The target was a DUF5678 domain-containing protein from a Gemmatimonadota bacterium.

Target sequence: MDKDYVKEVIEGLGGAKVLMDEMDEYHEIVARMRKERPSLVERHPDKWVAMGQKGVLAIGDSMDEVLREVESQGLHGTDVVMDFLDTDPPLLIL

Starting minibinder sequence: MEEEKEFLKGFKFVLMKFLRMIVLRMKEAKRKGKPEEYEEFQSQARSLIKNIINISKALKELD

Folding the sequences together gives this model.
Amino acid sequence: MDKDYVKEVIEGLGGAKVLMDEMDEYHEIVARMRKERPSLVERHPDKWVAMGQKGVLAIGDSMDEVLREVESQGLHGTDVVMDFLDTDPPLLIL
Amino acid sequence: MEEEKEFLKGFKFVLMKFLRMIVLRMKEAKRKGKPEEYEEFQSQARSLIKNIINISKALKELD
Repeated sequence: MDKDYVKEVIEGLGGAKVLMDEMDEYHEIVARMRKERPSLVERHPDKWVAMGQKGVLAIGDSMDEVLREVESQGLHGTDVVMDFLDTDPPLLIL
Repeated sequence: MEEEKEFLKGFKFVLMKFLRMIVLRMKEAKRKGKPEEYEEFQSQARSLIKNIINISKALKELD
């Protein structure tokens, strides 16, 4: 990947310092998802979920359905924490 | 430099978010029985992991 392209991408996202603040916010959402996931699995087994700062943003039967709902709320899919609500361990990389 | 660390941390964060999305797409492909999609996403995930590891090493050297 070209160095200049990477720099342009980062600047288009608001710069490295803005991304550091977004990282803290994202990790707060990850923590919330980890805490709430057991309850969500019980109530909505085998559904896709998106979590934001204010809580659950969407639940649906497919990843694309949930992504479209997130986007309709003015958010990007990478600004939320998504997961599939099964009995496997949660995917909380970060 | 502190700017270099912030740049690398920001880039790593972006790549980590993309990796998470790719792994979720792998999970959906596997659940729906689409092995060609799974393998394509898996290849993308391997490339992202390689880049993330390299950035992590660079950050460790700056500490």

Nothing was measured in a lab: every structure and every effect described here came from computational prediction.

## Step 1: K17R

In the starting design, the first baseline, Lys17 on the binder's first helix touched target Tyr26 and Thr78, hydrogen-bonded to the Thr78 backbone and formed a salt bridge with Asp79. With K17R, the design was expected to be a weaker binder, so lysine stayed. The variant could not be placed reliably on the target, leaving no contacts to explain the cost of a charge-preserving swap.

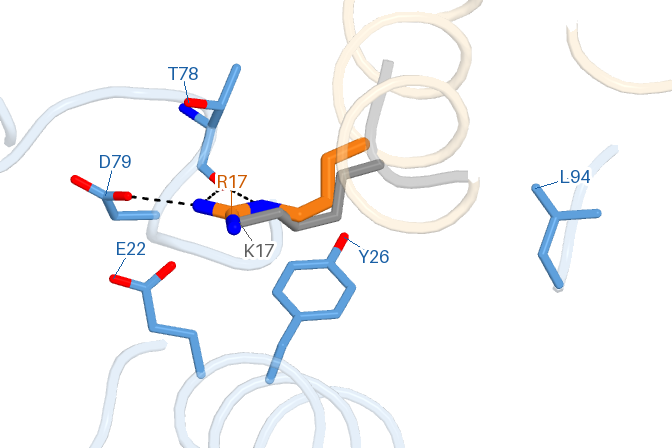
K17R near target Tyr26, Thr78 and Asp79, with the old side chain in gray, the new one in orange and target residues in blue. These views use one predicted model apiece and draw its polar contacts as dashes; the text counts only contacts that most of the models share.

## Step 2: F7N

Binder Phe7, early in the same helix, lay against target Lys7 and Ile10. Exchanging its ring for a small polar amide was predicted to be advantageous, and F7N entered the baseline. Asn7 still touched target Ile10, while binder Phe11 lost that contact and binder Glu4 reached target Lys3. Removing the ring may have let this end of the helix settle differently.

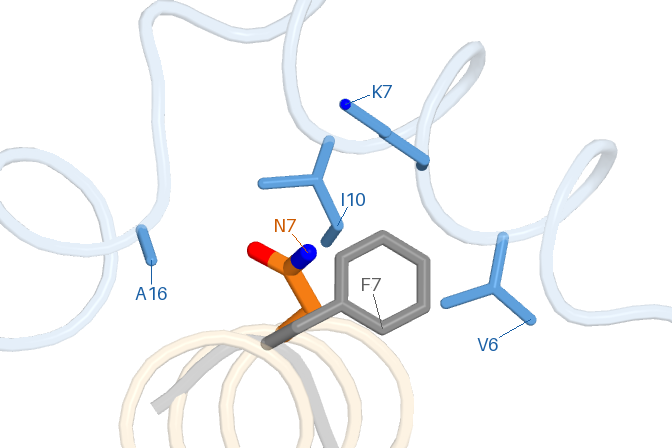
F7N with target Val6, Lys7, Ile10 and Ala16.

## Step 3: L24F+E28H

Binder Leu24 sat among target Trp48, Met63, Met82 and Leu91. One turn along, binder Glu28 touched Trp48 and Met63 and hydrogen-bonded to the Met63 backbone. L24F+E28H was predicted to destabilize the complex severely and was dropped. No dependable bound structure emerged. The phenyl ring may have crowded the hydrophobic patch, or histidine may have missed the hydrogen bond, but the effects could not be separated.

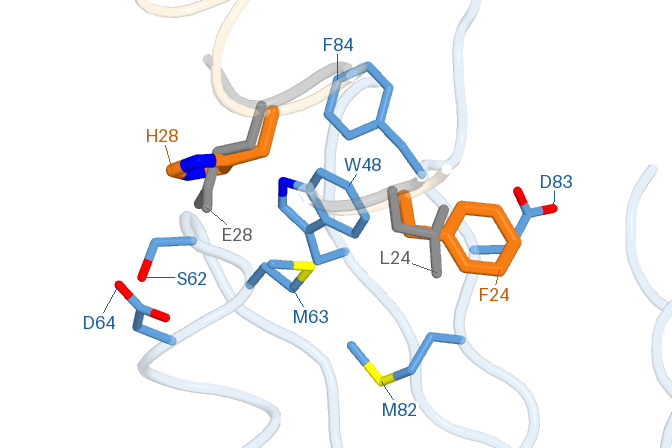
L24F+E28H with target Trp48, Met63 and Met82.

## Step 4: V23W

V23W put a large indole where binder Val23 had touched target Leu91. The prediction was for a weaker binder, and valine remained. Trp23 found no lasting partner on the target, and binder Met16 lost target Leu94. Extra hydrophobic surface generally helps only when it can be buried, and this ring apparently had nowhere to settle.

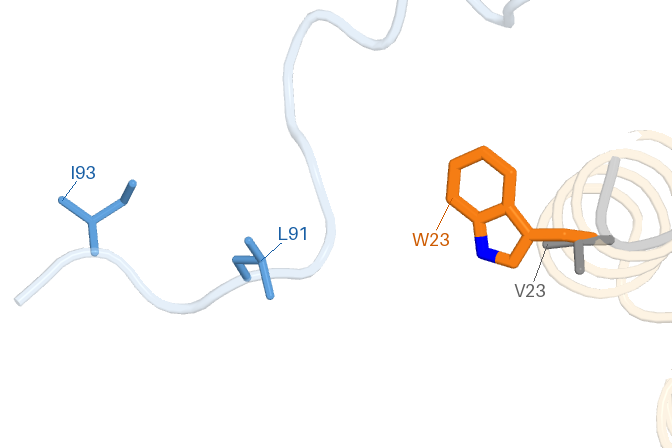
V23W beside target Leu91 and Ile93.

## Step 5: E6L+F11L

Binder Glu6 only grazed target Ala16 and Met20, while binder Phe11 rested on target Val6 and Val9. Together, E6L+F11L were predicted to stabilize the complex, and both were carried forward. Leu6 made fuller contact with Ala16 and Met20, and Leu11 kept Val6. Binder Leu8 also reached Val6, although binder Lys17 lost its packing against target Thr78. Leucine plausibly suited the nonpolar Ala16 and Met20 better than a carboxylate did, but neither mutation was tested alone.

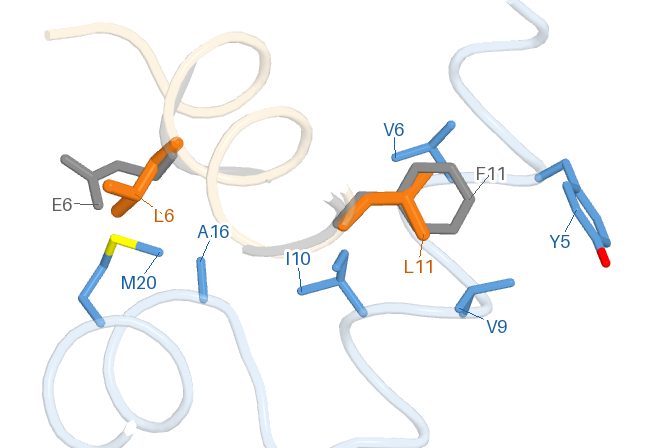
E6L+F11L with target Val6, Val9, Ala16 and Met20.

## Step 6: G10L

Lacking a side chain, binder Gly10 made only glancing contact with target Ile10, Leu19 and Met20. G10L was expected to give a stronger binder and joined the baseline. Leu10 nestled among target Ala16, Leu19, Met20 and Met23, while binder Leu6, Lys9 and Val14 gave up contacts in that patch. Elsewhere, binder Leu8 gained target Met1 and binder Met21 gained target Met82. Leucine probably filled an empty hydrophobic space, and it also favors a helix more than glycine does.

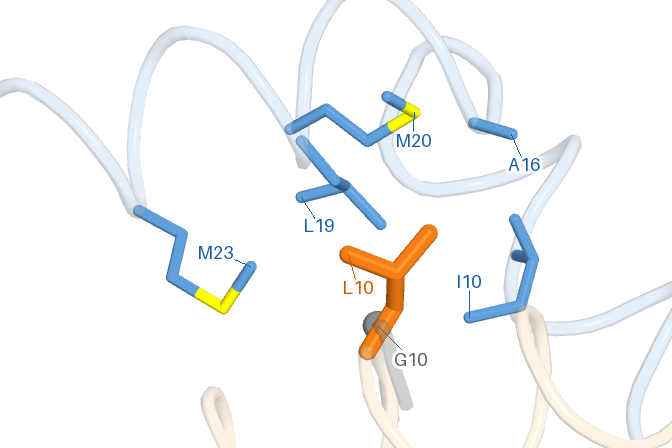
G10L among target Ala16, Leu19, Met20 and Met23.

## Step 7: L8F

Binder Leu8 touched Met1 and Val6 at the target's N-terminus. L8F was predicted to be tolerated, with essentially no change, so the baseline kept leucine. Phe8 held the same partners and added target Lys3. This position seemed to accept either hydrophobic side chain, and the added contact brought no evident benefit.

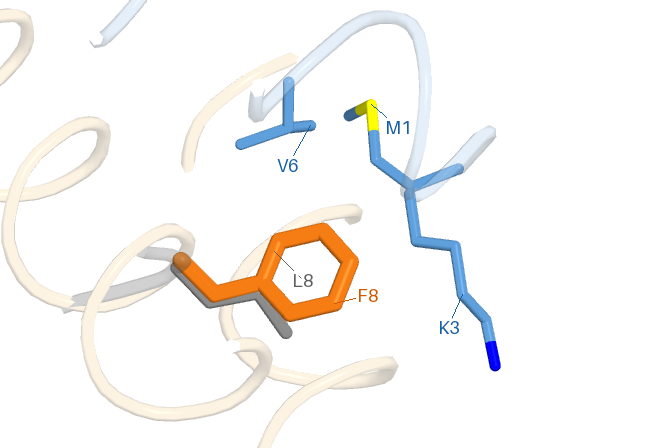
L8F with target Met1, Lys3 and Val6.

## Step 8: L11A

L11A trimmed the side chain of binder Leu11, which leaned on target Val6, to a methyl group. This was predicted to be damaging and was not kept. Ala11 scarcely reached target Val6 and Ile10, suggesting that the position needed a longer side chain to span the gap between the helices.

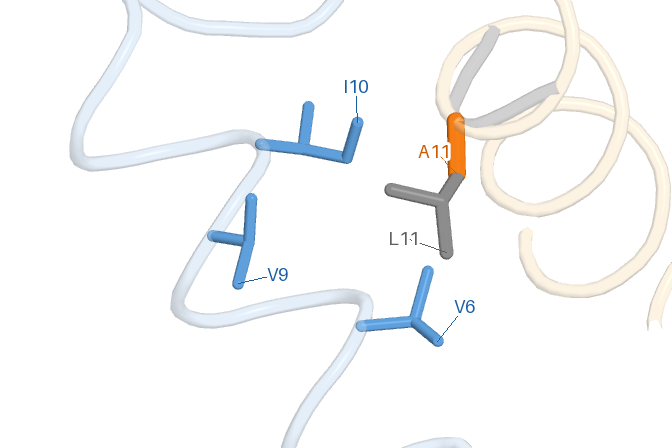
L11A facing target Val6, Val9 and Ile10.

## Step 9: L10G+F13K

Binder Leu10 occupied the patch of target Ala16, Leu19, Met20 and Met23, and binder Phe13 lay against target Glu22, Met23 and Tyr26. The L10G+F13K variant was expected to be a far weaker binder and was set aside. Its position on the target was uncertain. Reversing the favorable G10L probably contributed, so the separate cost of trading an aromatic ring for lysine remained unknown.

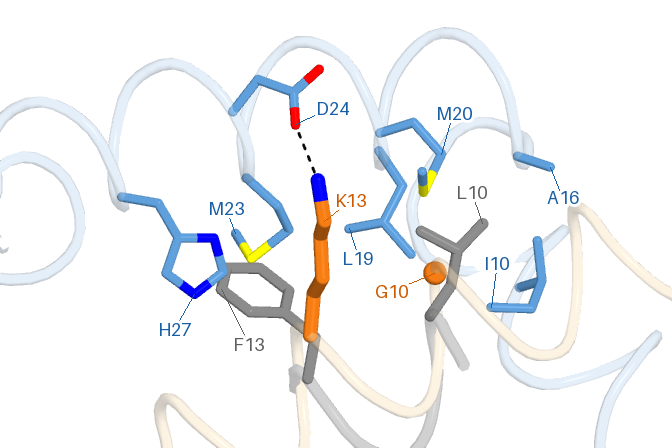
L10G+F13K with target Ala16, Leu19, Met20 and Met23.

## Step 10: L8V+V14M

Binder Leu8 contacted target Met1 and Val6, and binder Val14 contacted target Leu13. L8V+V14M shortened one side chain and lengthened the other. The pair was predicted to destabilize the complex, leaving the baseline unchanged. Val8 only brushed Val6, Met14 sat loosely near target Leu13, Leu19 and Glu22, and binder Leu24 lost target Leu91. Looser packing at either mutated site could have been responsible.

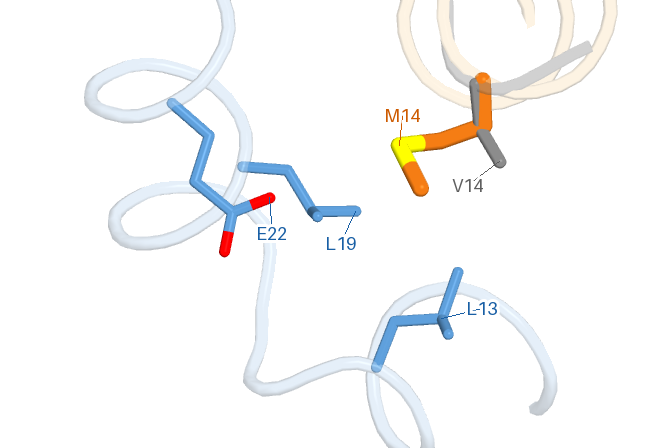
V14M near target Leu13, Leu19 and Glu22.

## Step 11: L10F+E28L

L10F+E28L altered both ends of the interface: binder Leu10, in the patch around target Leu19 and Met20, and binder Glu28, against target Trp48 and Met63. It was predicted to be highly damaging and was discarded. Phe10 kept leucine's partners and added target Ile10. Leu28 still touched Trp48 and Met63 but could not make the backbone hydrogen bond. Binder Arg20 also lost its hydrogen bond and packing with target Leu91, and binder Leu24 lost Met63. The missing hydrogen bonds, a helix displaced by the ring, or both might explain the result.

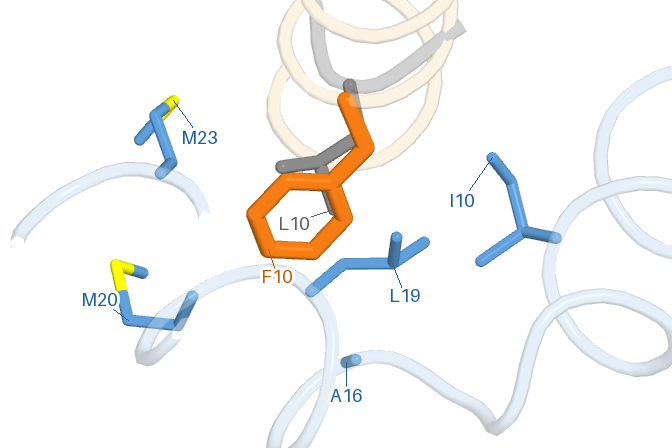
L10F with target Ile10, Ala16, Leu19, Met20 and Met23.

## Step 12: L10I

L10I swapped binder Leu10, in contact with target Ala16, Leu19, Met20 and Met23, for its isomer. A weaker binder was expected, and leucine was retained. The isoleucine gained target Ile10 but lost Met23. Because size and hydrophobicity hardly changed, shape was the likely cause: isoleucine branches closer to the backbone and directs its bulk differently.

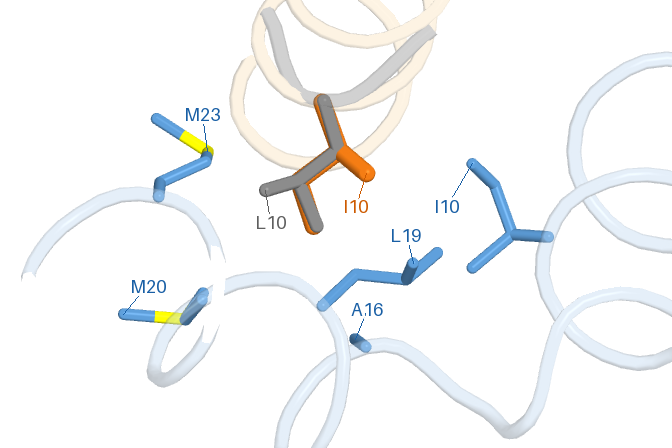
L10I among target Ile10, Ala16, Leu19, Met20 and Met23.

## Step 13: L10V+V14I

Binder Leu10 spanned the target surface from Ala16 to Met23, and binder Val14 met target Leu13. L10V+V14I, which moved one carbon's worth of bulk between them, was predicted to be damaging and was not adopted. Val10 touched target Ile10, Leu19 and Met20 but missed Ala16 and Met23, and Ile14 made only faint contacts. Binder Leu6 regained Ala16 and binder Lys17 regained target Thr78, while binder Leu8 lost target Met1. Bulk added one turn away apparently could not replace leucine's reach, though either mutation may have carried a cost.

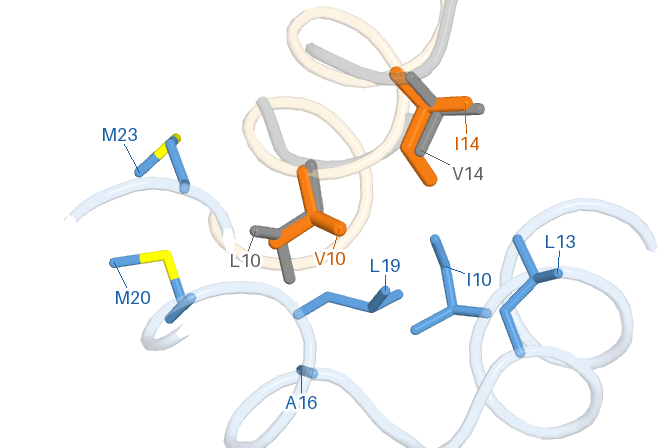
L10V+V14I with target Ile10, Leu13, Leu19 and Met20.

## Step 14: V14Y

V14Y placed a phenol ring where binder Val14 touched target Leu13. It was predicted to destabilize the complex, so valine stayed. Tyr14 kept Leu13 without finding new partners, and the distant binder Leu24 lost target Leu91. The contacts offered no clear explanation, although the methionine and isoleucine variants were also consistent with limited room at this position.

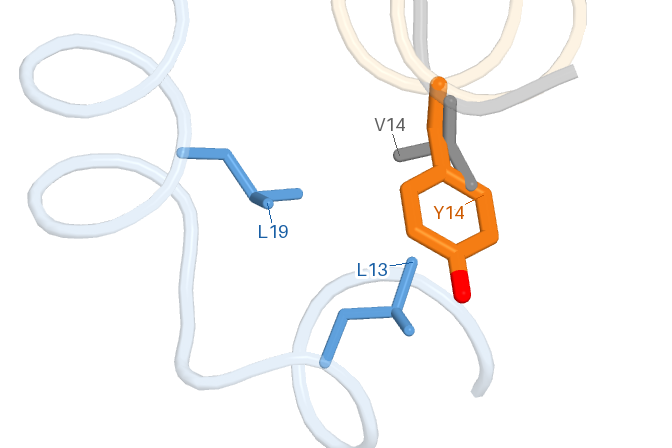
V14Y beside target Leu13 and Leu19.

## Step 15: K17R

Binder Lys17 now lay against target Tyr26 and Leu94 and hydrogen-bonded to the Thr78 backbone, without its original salt bridge to Asp79. On this baseline, K17R was predicted to be advantageous and was kept. Arg17 preserved the hydrogen bond, rested against Tyr26 and Thr78, and formed a salt bridge with target Glu22. Binder Val14 regained target Leu19, while binder Met16 lost Leu94.

The same mutation had been predicted to be damaging in step 1. The intervening mutations may have shifted the helix so that arginine's broad guanidinium group could reach both polar partners, and there was no longer a lysine salt bridge to sacrifice.

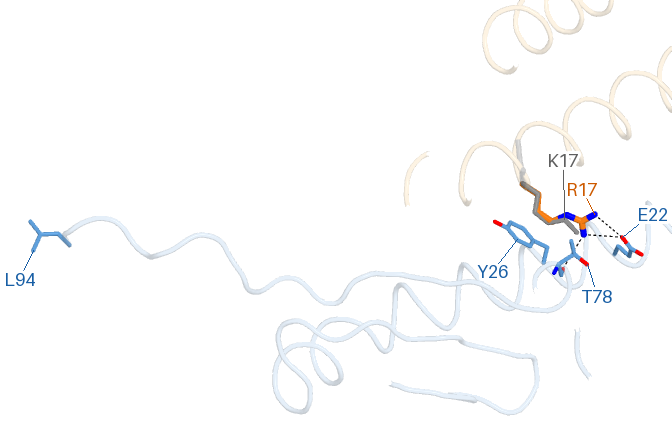
K17R with target Glu22, Tyr26, Thr78 and Leu94.

## Step 16: L10W

L10W introduced the largest side chain where binder Leu10 met target Ala16, Leu19, Met20 and Met23. The design was expected to be a much weaker binder, and the baseline stood. No trustworthy arrangement of the complex was found. The rigid indole was probably too large for the space that leucine filled.

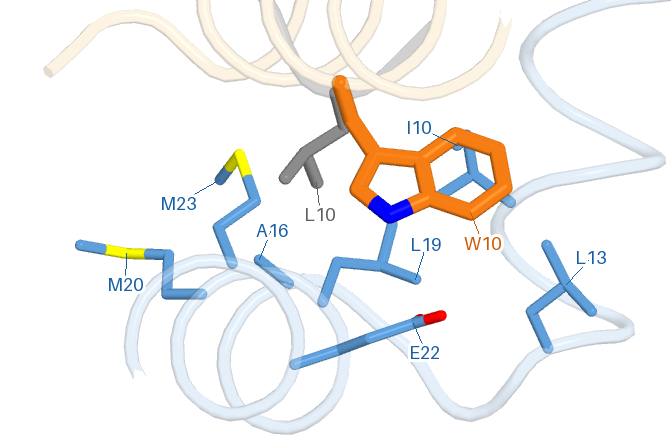
L10W with target Ala16, Leu19, Met20 and Met23.

## Step 17: L10R+E28D

L10R+E28D put a charge in place of binder Leu10, within the same hydrophobic patch, and shortened binder Glu28, which hydrogen-bonded to the backbone of target Met63. The combination was predicted to destabilize the complex greatly and was rejected. Arg10 kept target Ala16 and Leu19 but lost Met20 and Met23, and Asp28 touched target Trp48 and Met63 without the hydrogen bond. Among other shifts, binder Arg17 gained a salt bridge to target Asp79, while binder Glu3 lost one to target Lys7. A charge in nonpolar surroundings and a carboxylate that fell short were both plausible causes.

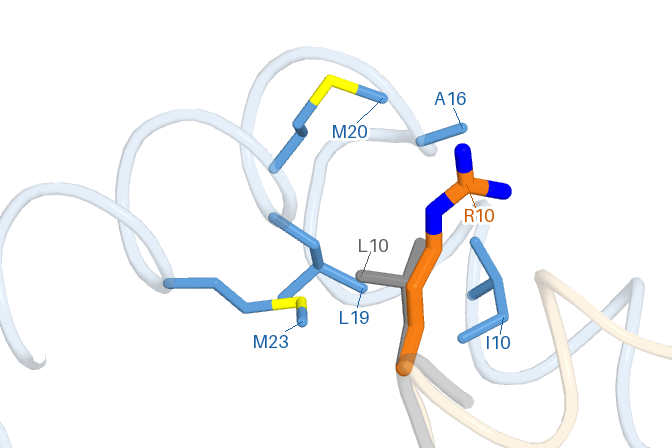
L10R near target Ala16, Leu19, Met20 and Met23.

## The resulting design

The best design was the baseline set in step 15, carrying E6L+F7N+G10L+F11L+K17R. It was expected to be a far stronger binder than the starting design, and its interface was modelled with confidence.

Final sequence: MEEEKLNLKLLKFVLMRFLRMIVLRMKEAKRKGKPEEYEEFQSQARSLIKNIINISKALKELD

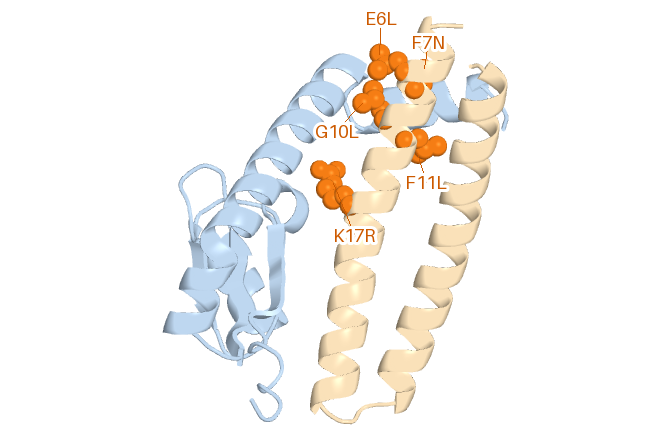
The final complex, with the target in pale blue, the binder in pale orange and side chains that differ from the start as orange spheres.

## What the predictions favored

The binder's first helix carried nearly the whole interface. Along its early turns, the predictions favored medium-sized hydrophobic side chains, above all Leu10 against target Ala16, Leu19, Met20 and Met23. Leucine there was preferred to glycine, isoleucine and tryptophan in direct comparisons. Nearby on the binder, position 11 favored leucine over alanine, position 14 a compact valine, and position 7 asparagine over phenylalanine. Position 8 accepted leucine or phenylalanine, while Leu6 and Phe13 covered target Met20 and Met23, respectively.

Farther along, the favored design combined packing with polar anchors. Binder Arg17 linked target Glu22 and the Thr78 backbone, though arginine was preferred only after the earlier turns had changed. Binder Leu24 and Glu28 lay against target Trp48 and Met63, with the glutamate reaching the Met63 backbone. Every variant that replaced Glu28 was expected to bind far more weakly, but each carried a second mutation.

The predictions argued against large aromatic rings at binder positions 10, 14 and 23, against shrinking Leu10 or Leu11 and, less certainly, against placing a charge at position 10 or 13 or giving up the Glu28 hydrogen bond.